Biochemist: The target is a DNA-binding response regulator of the NarL/FixJ family from Actinomadura, possibly just one domain of it, and the binder is a nanobody.

Target sequence: MNDVVRPPVTREPFSGLQREIMVLLAAGLTDAAVAARLRVSQRTVQRHVRRTMAQLDARTRFELGIRLAELCLV

Starting nanobody: QVQLVESGGGLVQAGGSLRLSCAASGLTFSGWWMGWFRQAPGKEREFVAAIGSDGSIEYADSVKGRFTISRDNSKNTQYLQMNSLKPEDTAVYYCAALELIVDNGPSLTPYWGQGTQVTVSS

Predicted structure:
């Protein structure tokens, strides 16, 4: 049985590719625009977004951005 | 300094409509998300709707089909049209924005309005 719990929040700011993806998404760029700017595939961007949304219990990208800012992860 | 000013809240009968506005001033970067959260007494704050600078739109499932978010970039203002209102929509509605600030390395800053009361009577 899998208990559904809020994923733990990391204490350290994101770095590297993950940080770059999160900051650009929170600035309002689409997944495709982020992928083009960072020279990665759109699938890679989408995978990072999904993982981080699950980790921070965010259902939408706006919620994700608010959570990232409030938790000082970016 | 950034300010978010909400307007348009009030009392309305079930089935009625209201339009909320949120005007933003003092933003230093125009590529931000704007949106709405709401909080009823004794409940957690919940996401309602958001609109990005590129026109991307997100809705909570509970309001999809009844609420419409839009923005007027020339006025730096977002709008929430609320139709087919129900008593469970009763809450304080908060405007929110996310701004990317690039000075001295990029950072992400949230801003919140003071809230506007929406009351839907049966």
């Amino acid at each position: 049985m899998n208990d559904v719990v809020r994923p733990p929040v990391t204490r350290e700011p994101f770095s590297g590719l993950q940080r770059e993806i999160m900051v650009l998404l929170a600035a309002g760029l689409t997944d495709a625009a982020v992928a083009a700017r960072l020279r990665v595939s759109q699938r890679t961007v989408q995978r990072h977004v999904r993982r981080t949304m699950a980790q921070l219990d965010a259902r939408t990208r706006f919620e994700l951005g608010i959570r990232l800012a409030e938790l000082c992860l970016v | 300094q950034v300010q978010l000013v909400e307007s348009g809240g009030g009392l309305v009968q079930a089935g009625g409509s209201l339009r909320l506005s949120c005007a933003a001033s003092g933003l230093t970067f125009s590529g931000w998300w704007m949106g709405w959260f709401r909080q009823a007494p004794g409940k957690e704050r919940e996401f309602v709707a958001a609109i990005g600078s590129d026109g991307s739109i997100e809705y909570a499932d509970s309001v999809k089909g009844r609420f419409t978010i839009s923005r007027d970039n020339s006025k730096n203002t977002q709008y929430l049209q609320m139709n087919s209102l129900k008593p469970e929509d009763t809450a304080v509605y908060y405007c929110a924005a996310l701004e990317l600030i690039v000075d001295n390395g990029p950072s992400l800053t949230p801003y919140w309005g003071q809230g506007t009361q929406v009351t839907v009577s049966s």

Where is the site?

Structural biologist: It is mostly helical, taking in the target's R19, V23 to A27, and much of R61 to E70, along with loop residues G28 to T30, T60 and V74. Numbering runs sequentially along each chain, with no antibody scheme. The structures and binding effects all come from prediction rather than measurement, so treat them as presumably reasonable guesses.

Biochemist: How does a mutant with W to F at position 33 rank against the starting nanobody?

Structural biologist: Above it in predicted binding, so it becomes the incumbent. In CDR1, W33 rests against the target's A26, G28 and F62. Phenylalanine keeps these and adds A27 and R61, although the binder's E58 loses a hydrogen bond to the target's T60. The smaller ring may settle more snugly between the two stretches of target.

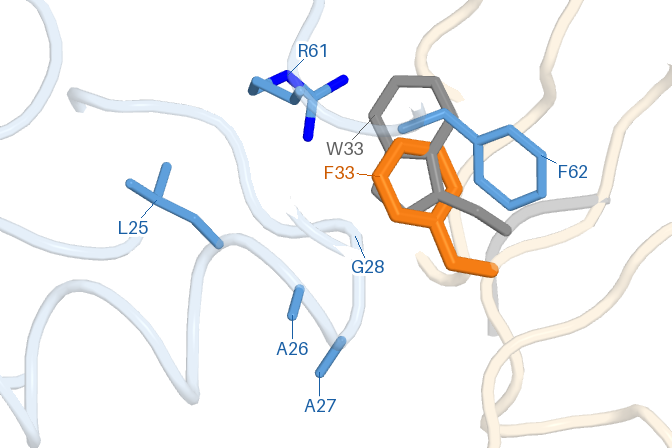
W to F at position 33, near the target's A26, A27, G28, R61 and F62, with the old side chain gray, the new one orange and target residues blue. Only one of the repeated predictions is pictured each time, with dashes for its possible hydrogen bonds; only those that persist from model to model count as bonds in the text.

Biochemist: What is the expected outcome of A to L at position 96?

Structural biologist: Probably much diminished binding, so alanine stays. This CDR3 residue touches the target's F62. With leucine there is no reliable placement of the binder, and so no new contacts to read. I suspect there is room for little more than a methyl group beside that ring.

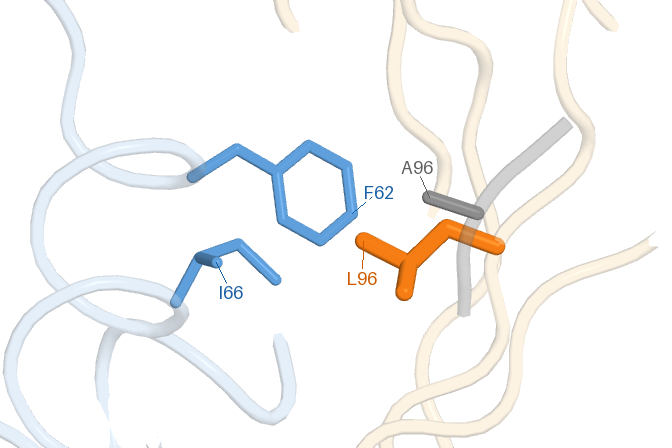
A to L at position 96, with the target's F62 and I66.

Biochemist: Give me a verdict on L to Q at position 98: tighter, looser or the same?

Structural biologist: Far looser, the prediction says, and leucine is kept. L98, in CDR3, covers the target's F62, G65 and I66, while the mutant yields no trustworthy complex. An amide laid on that nonpolar patch would presumably give up water without finding hydrogen-bond partners.

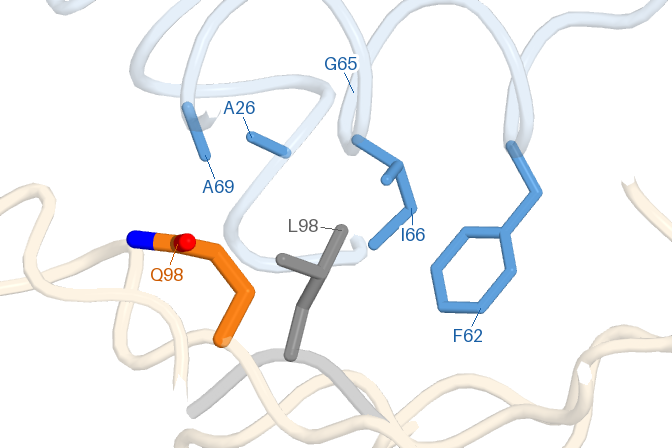
L to Q at position 98, with the target's F62, G65 and I66.

Biochemist: Is F to Y at position 33 an upgrade?

Structural biologist: No, a predicted downgrade, and F33 remains. Tyrosine still meets the target's A27, G28 and F62 but loses A26 and R61. Its hydroxyl makes no hydrogen bond to the target and may nudge the ring out of place.

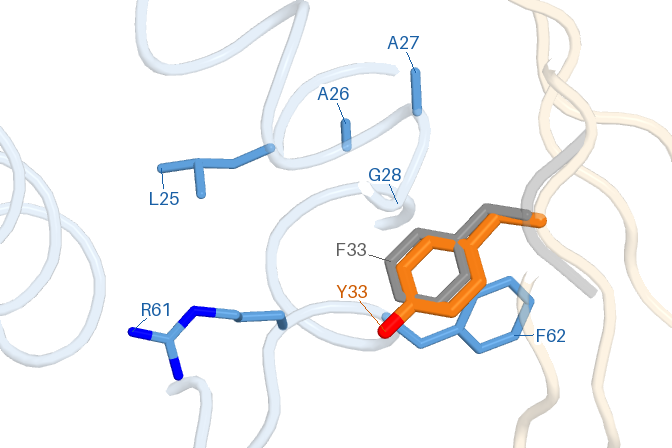
F to Y at position 33, with the target's A26, A27, G28, R61 and F62.

Biochemist: Where does G to R at position 31 stand against the incumbent?

Structural biologist: About level in predicted binding, so it isn't adopted. G31, in CDR1, only grazes the target's A27. Arginine brings its positive charge near the target's R37, which should be unfavorable, but a flexible side chain at the rim may tolerate that.

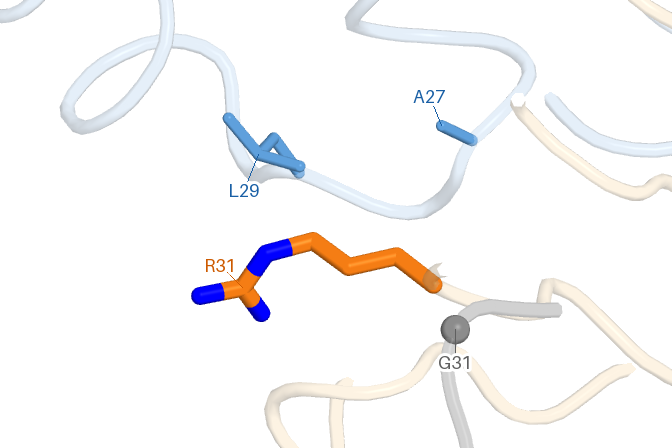
G to R at position 31, with the target's A27 and L29.

Biochemist: What should we expect from G to P at position 52?

Structural biologist: Probably improved binding, and this mutant takes over as incumbent. The CDR2 glycine hardly reaches the target's G28, whereas the proline ring sits against it. A target glycine leaves its backbone open to close approach, and proline may also help by stiffening CDR2.

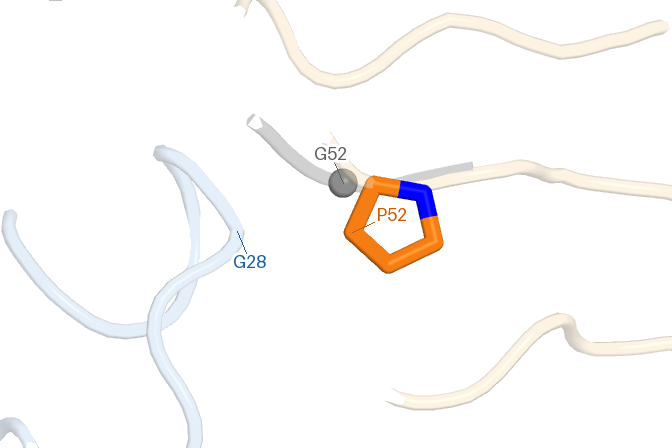
G to P at position 52, with the target's G28.

Biochemist: Tighter, looser or the same for P to L at position 110?

Structural biologist: Tighter, as modelled, so L110 joins F33 and P52 in the incumbent. Proline at this CDR3 position contacts only the target's A69. Leucine spans I66, A69 and E70, plausibly burying more nonpolar helix surface. The binder's F33 slips off the target's A26, but the balance is favorable.

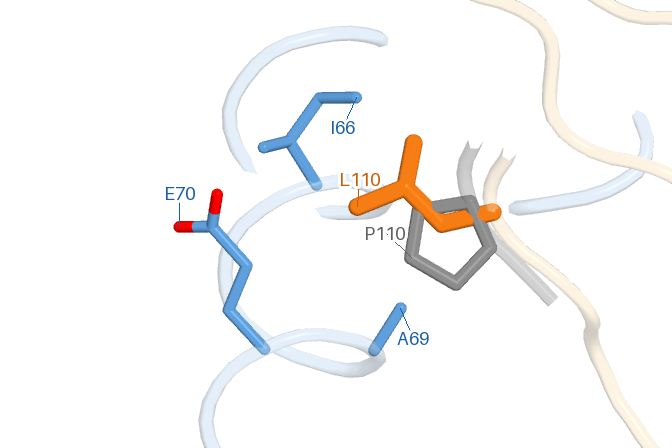
P to L at position 110, with the target's I66, A69 and E70.

Biochemist: Does L to R at position 98 count as an upgrade?

Structural biologist: No, it is computed to be a large downgrade, and we keep leucine. Its contacts with the target's F62, G65 and I66 give way to a complex too uncertain to interpret. As with glutamine, the likely trouble is a polar group, now charged, on a greasy surface.

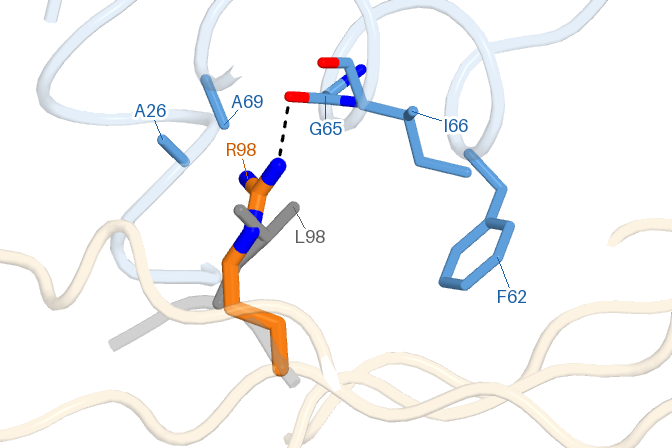
L to R at position 98, with the target's F62, G65 and I66.

Biochemist: How would you rank F to N at position 33?

Structural biologist: Below the incumbent in the predictions, so phenylalanine stays. Asparagine hydrogen-bonds to the backbone of the target's A26 and retains A27, G28 and F62, but loses R61. The bond apparently cannot repay the loss of the ring's broad nonpolar face.

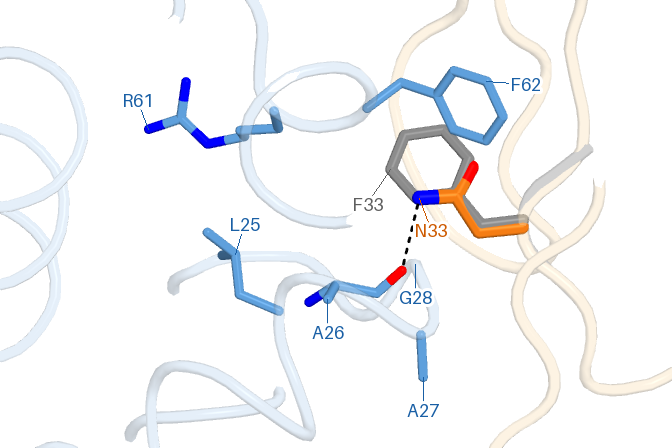
F to N at position 33, with the target's A26, A27, G28, R61 and F62.

Biochemist: What is the likely effect of P to Y at position 52?

Structural biologist: Much weaker predicted binding, so proline is retained. Tyrosine leaves the target's G28 for R61 and F62, hydrogen-bonding to the F62 backbone. The binder's S53 gains a hydrogen bond to the backbone of the target's G28, and the binder's L108 gains the target's L68 and A69. However, the binder's F33 loses the target's A27 and R61, and the binder's F37 loses the target's E63. I infer that the bulky ring disturbs a better arrangement around it.

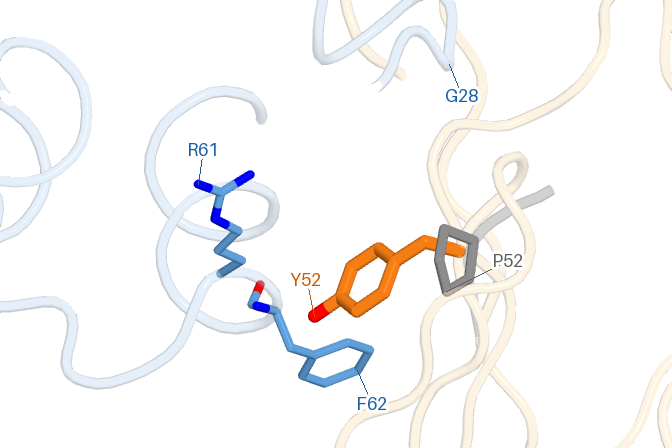
P to Y at position 52, with the target's G28, R61 and F62.

Biochemist: And your verdict on L to Y at position 110?

Structural biologist: Looser, by prediction, and L110 holds its place. Tyrosine keeps the target's A69 and E70 but misses I66. The proline also missed I66, which suggests that reaching it is leucine's advantage.

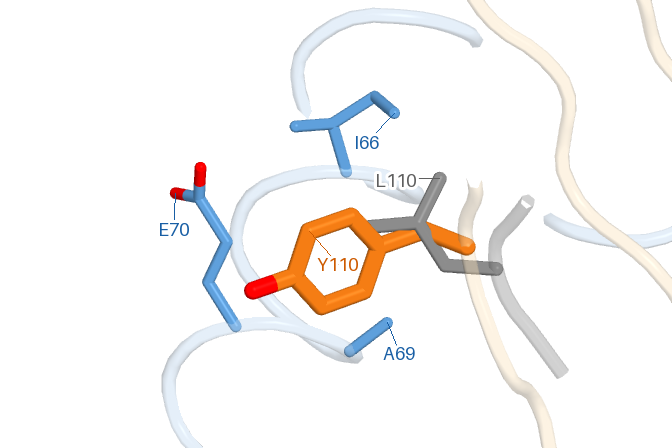
L to Y at position 110, with the target's I66, A69 and E70.

Biochemist: Would F to Q at position 33 be an upgrade?

Structural biologist: No, a large predicted downgrade, leaving the incumbent unchanged. Glutamine hydrogen-bonds to the backbone of the target's A26, and its own backbone bonds to that of A27. It still touches G28 and F62 but loses R61. Again, polar bonds seem a poor substitute for the ring, though the contacts don't explain why it fares worse than asparagine.

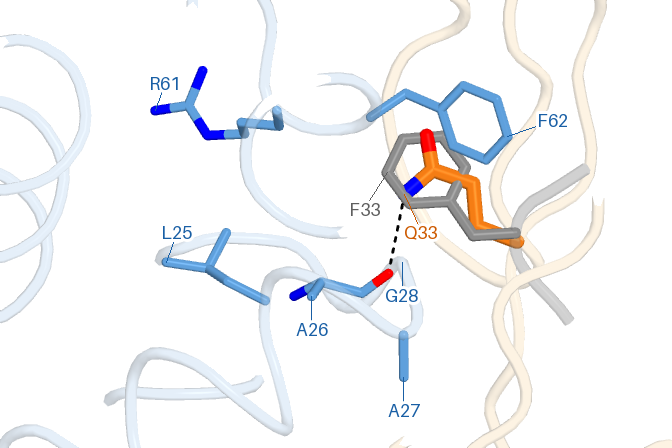
F to Q at position 33, with the target's A26, A27, G28, R61 and F62.

Biochemist: Where does L to F at position 100 rank?

Structural biologist: Below the incumbent in modelled binding, so it is dropped. L100, in CDR3, leans on the target's A27, and phenylalanine extends that to V23 and L24. The contacts don't account for the decline, though fitting a rigid ring might strain the loop.

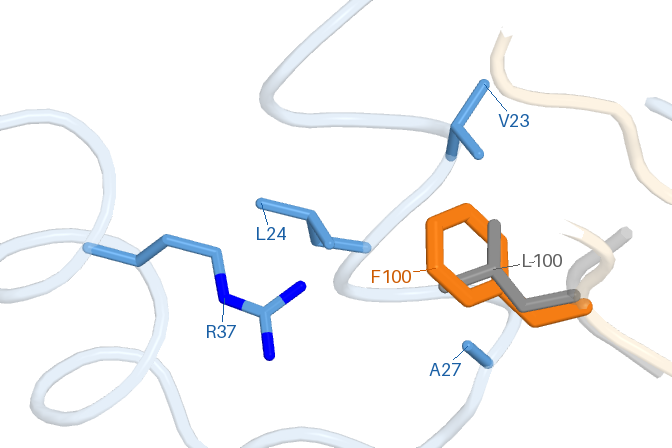
L to F at position 100, with the target's V23, L24, A27 and R37.

Biochemist: What do you expect of L to I at position 98?

Structural biologist: Probably unchanged binding, so the incumbent keeps leucine. Isoleucine covers the same F62, G65 and I66 on the target, and the binder's L108 picks up the target's V23. Set beside glutamine and arginine, this suggests that nonpolar character at this size matters more than where the chain branches.

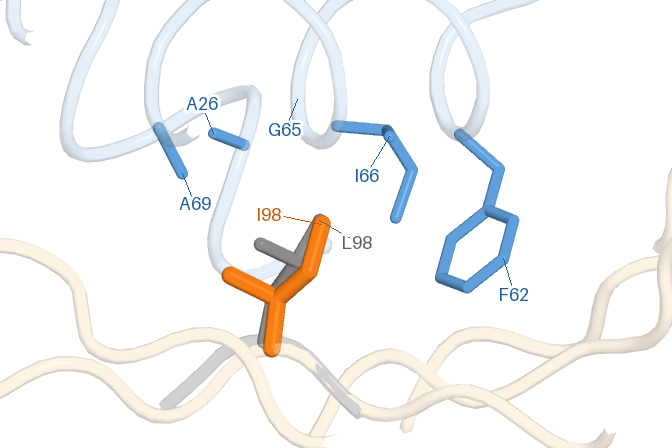
L to I at position 98, with the target's F62, G65 and I66.

Biochemist: Is L to N at position 100 tighter, looser or the same?

Structural biologist: Much looser in the prediction, and leucine stays. Asparagine trades the target's A27 for A26 and forms no hydrogen bond with the target. Taken with phenylalanine, this suggests the spot suits a nonpolar side chain of moderate size.

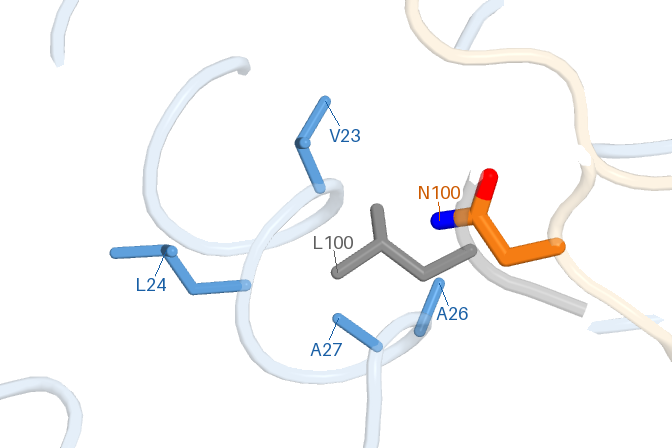
L to N at position 100, with the target's V23, L24, A26 and A27.

Biochemist: Is A to M at position 50 an upgrade?

Structural biologist: No, a large computed downgrade, so alanine remains. A50, in CDR2, lies against the target's F62, and with methionine the binder cannot be placed with any assurance. As at position 96, a longer side chain probably takes space that F62 needs.

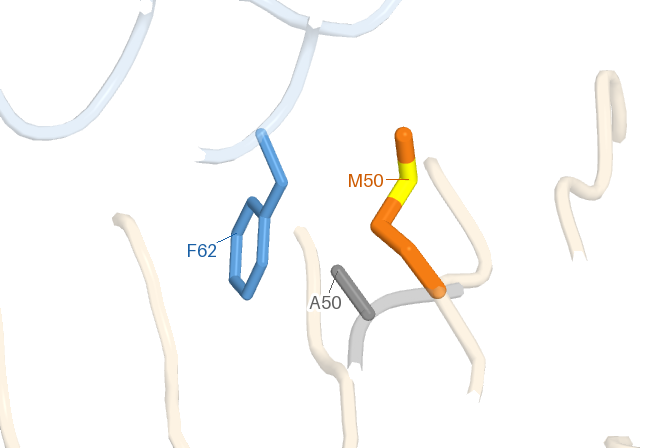
A to M at position 50, with the target's F62.

Biochemist: Which design comes out best overall?

Structural biologist: The one carrying W to F at position 33, G to P at position 52 and P to L at position 110. Its predicted binding is far better than the starting nanobody's, with moderate confidence in the modelled interface.

Final sequence: QVQLVESGGGLVQAGGSLRLSCAASGLTFSGWFMGWFRQAPGKEREFVAAIPSDGSIEYADSVKGRFTISRDNSKNTQYLQMNSLKPEDTAVYYCAALELIVDNGPSLTLYWGQGTQVTVSS

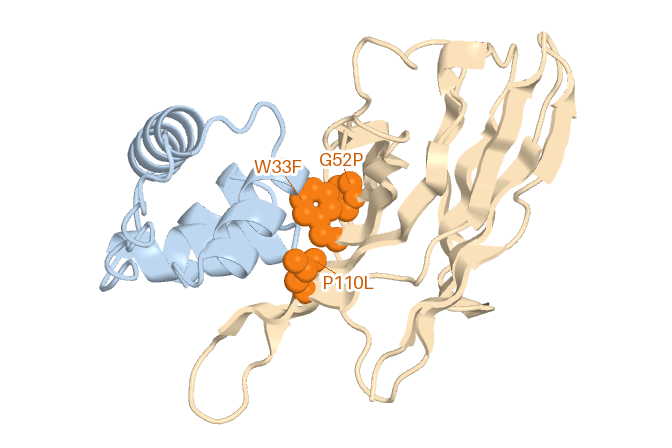
The whole final complex, with the target pale blue, the binder pale orange and the side chains that differ from the start as orange spheres.

Biochemist: So what does this target want from a binder?

Structural biologist: The predictions favor a close nonpolar fit around the target's F62 and I66. The binder's F33, F37, F47, A50, A96 and L98 surround F62, while its F37, L98, L110 and W112 cover I66. At the edges, the binder's E58 hydrogen-bonds to the backbone of the target's R61 and F62, the backbone of its P106 bonds to the target's R19, and its R45 forms a salt bridge with the target's E70, though no mutation tests those polar links.

On the binder, the favored side chains are phenylalanine at 33, a compact proline at 52, alanine at 50 and 96, leucine or isoleucine at 98, and leucine at 100 and 110. Position 31 appears more tolerant. The predictions argue against extra bulk at 50, 52 and 96, polar side chains at 33, 98 and 100, and the aromatic rings tried at 100 and 110. Added contacts or hydrogen bonds alone are no promise of a better design here.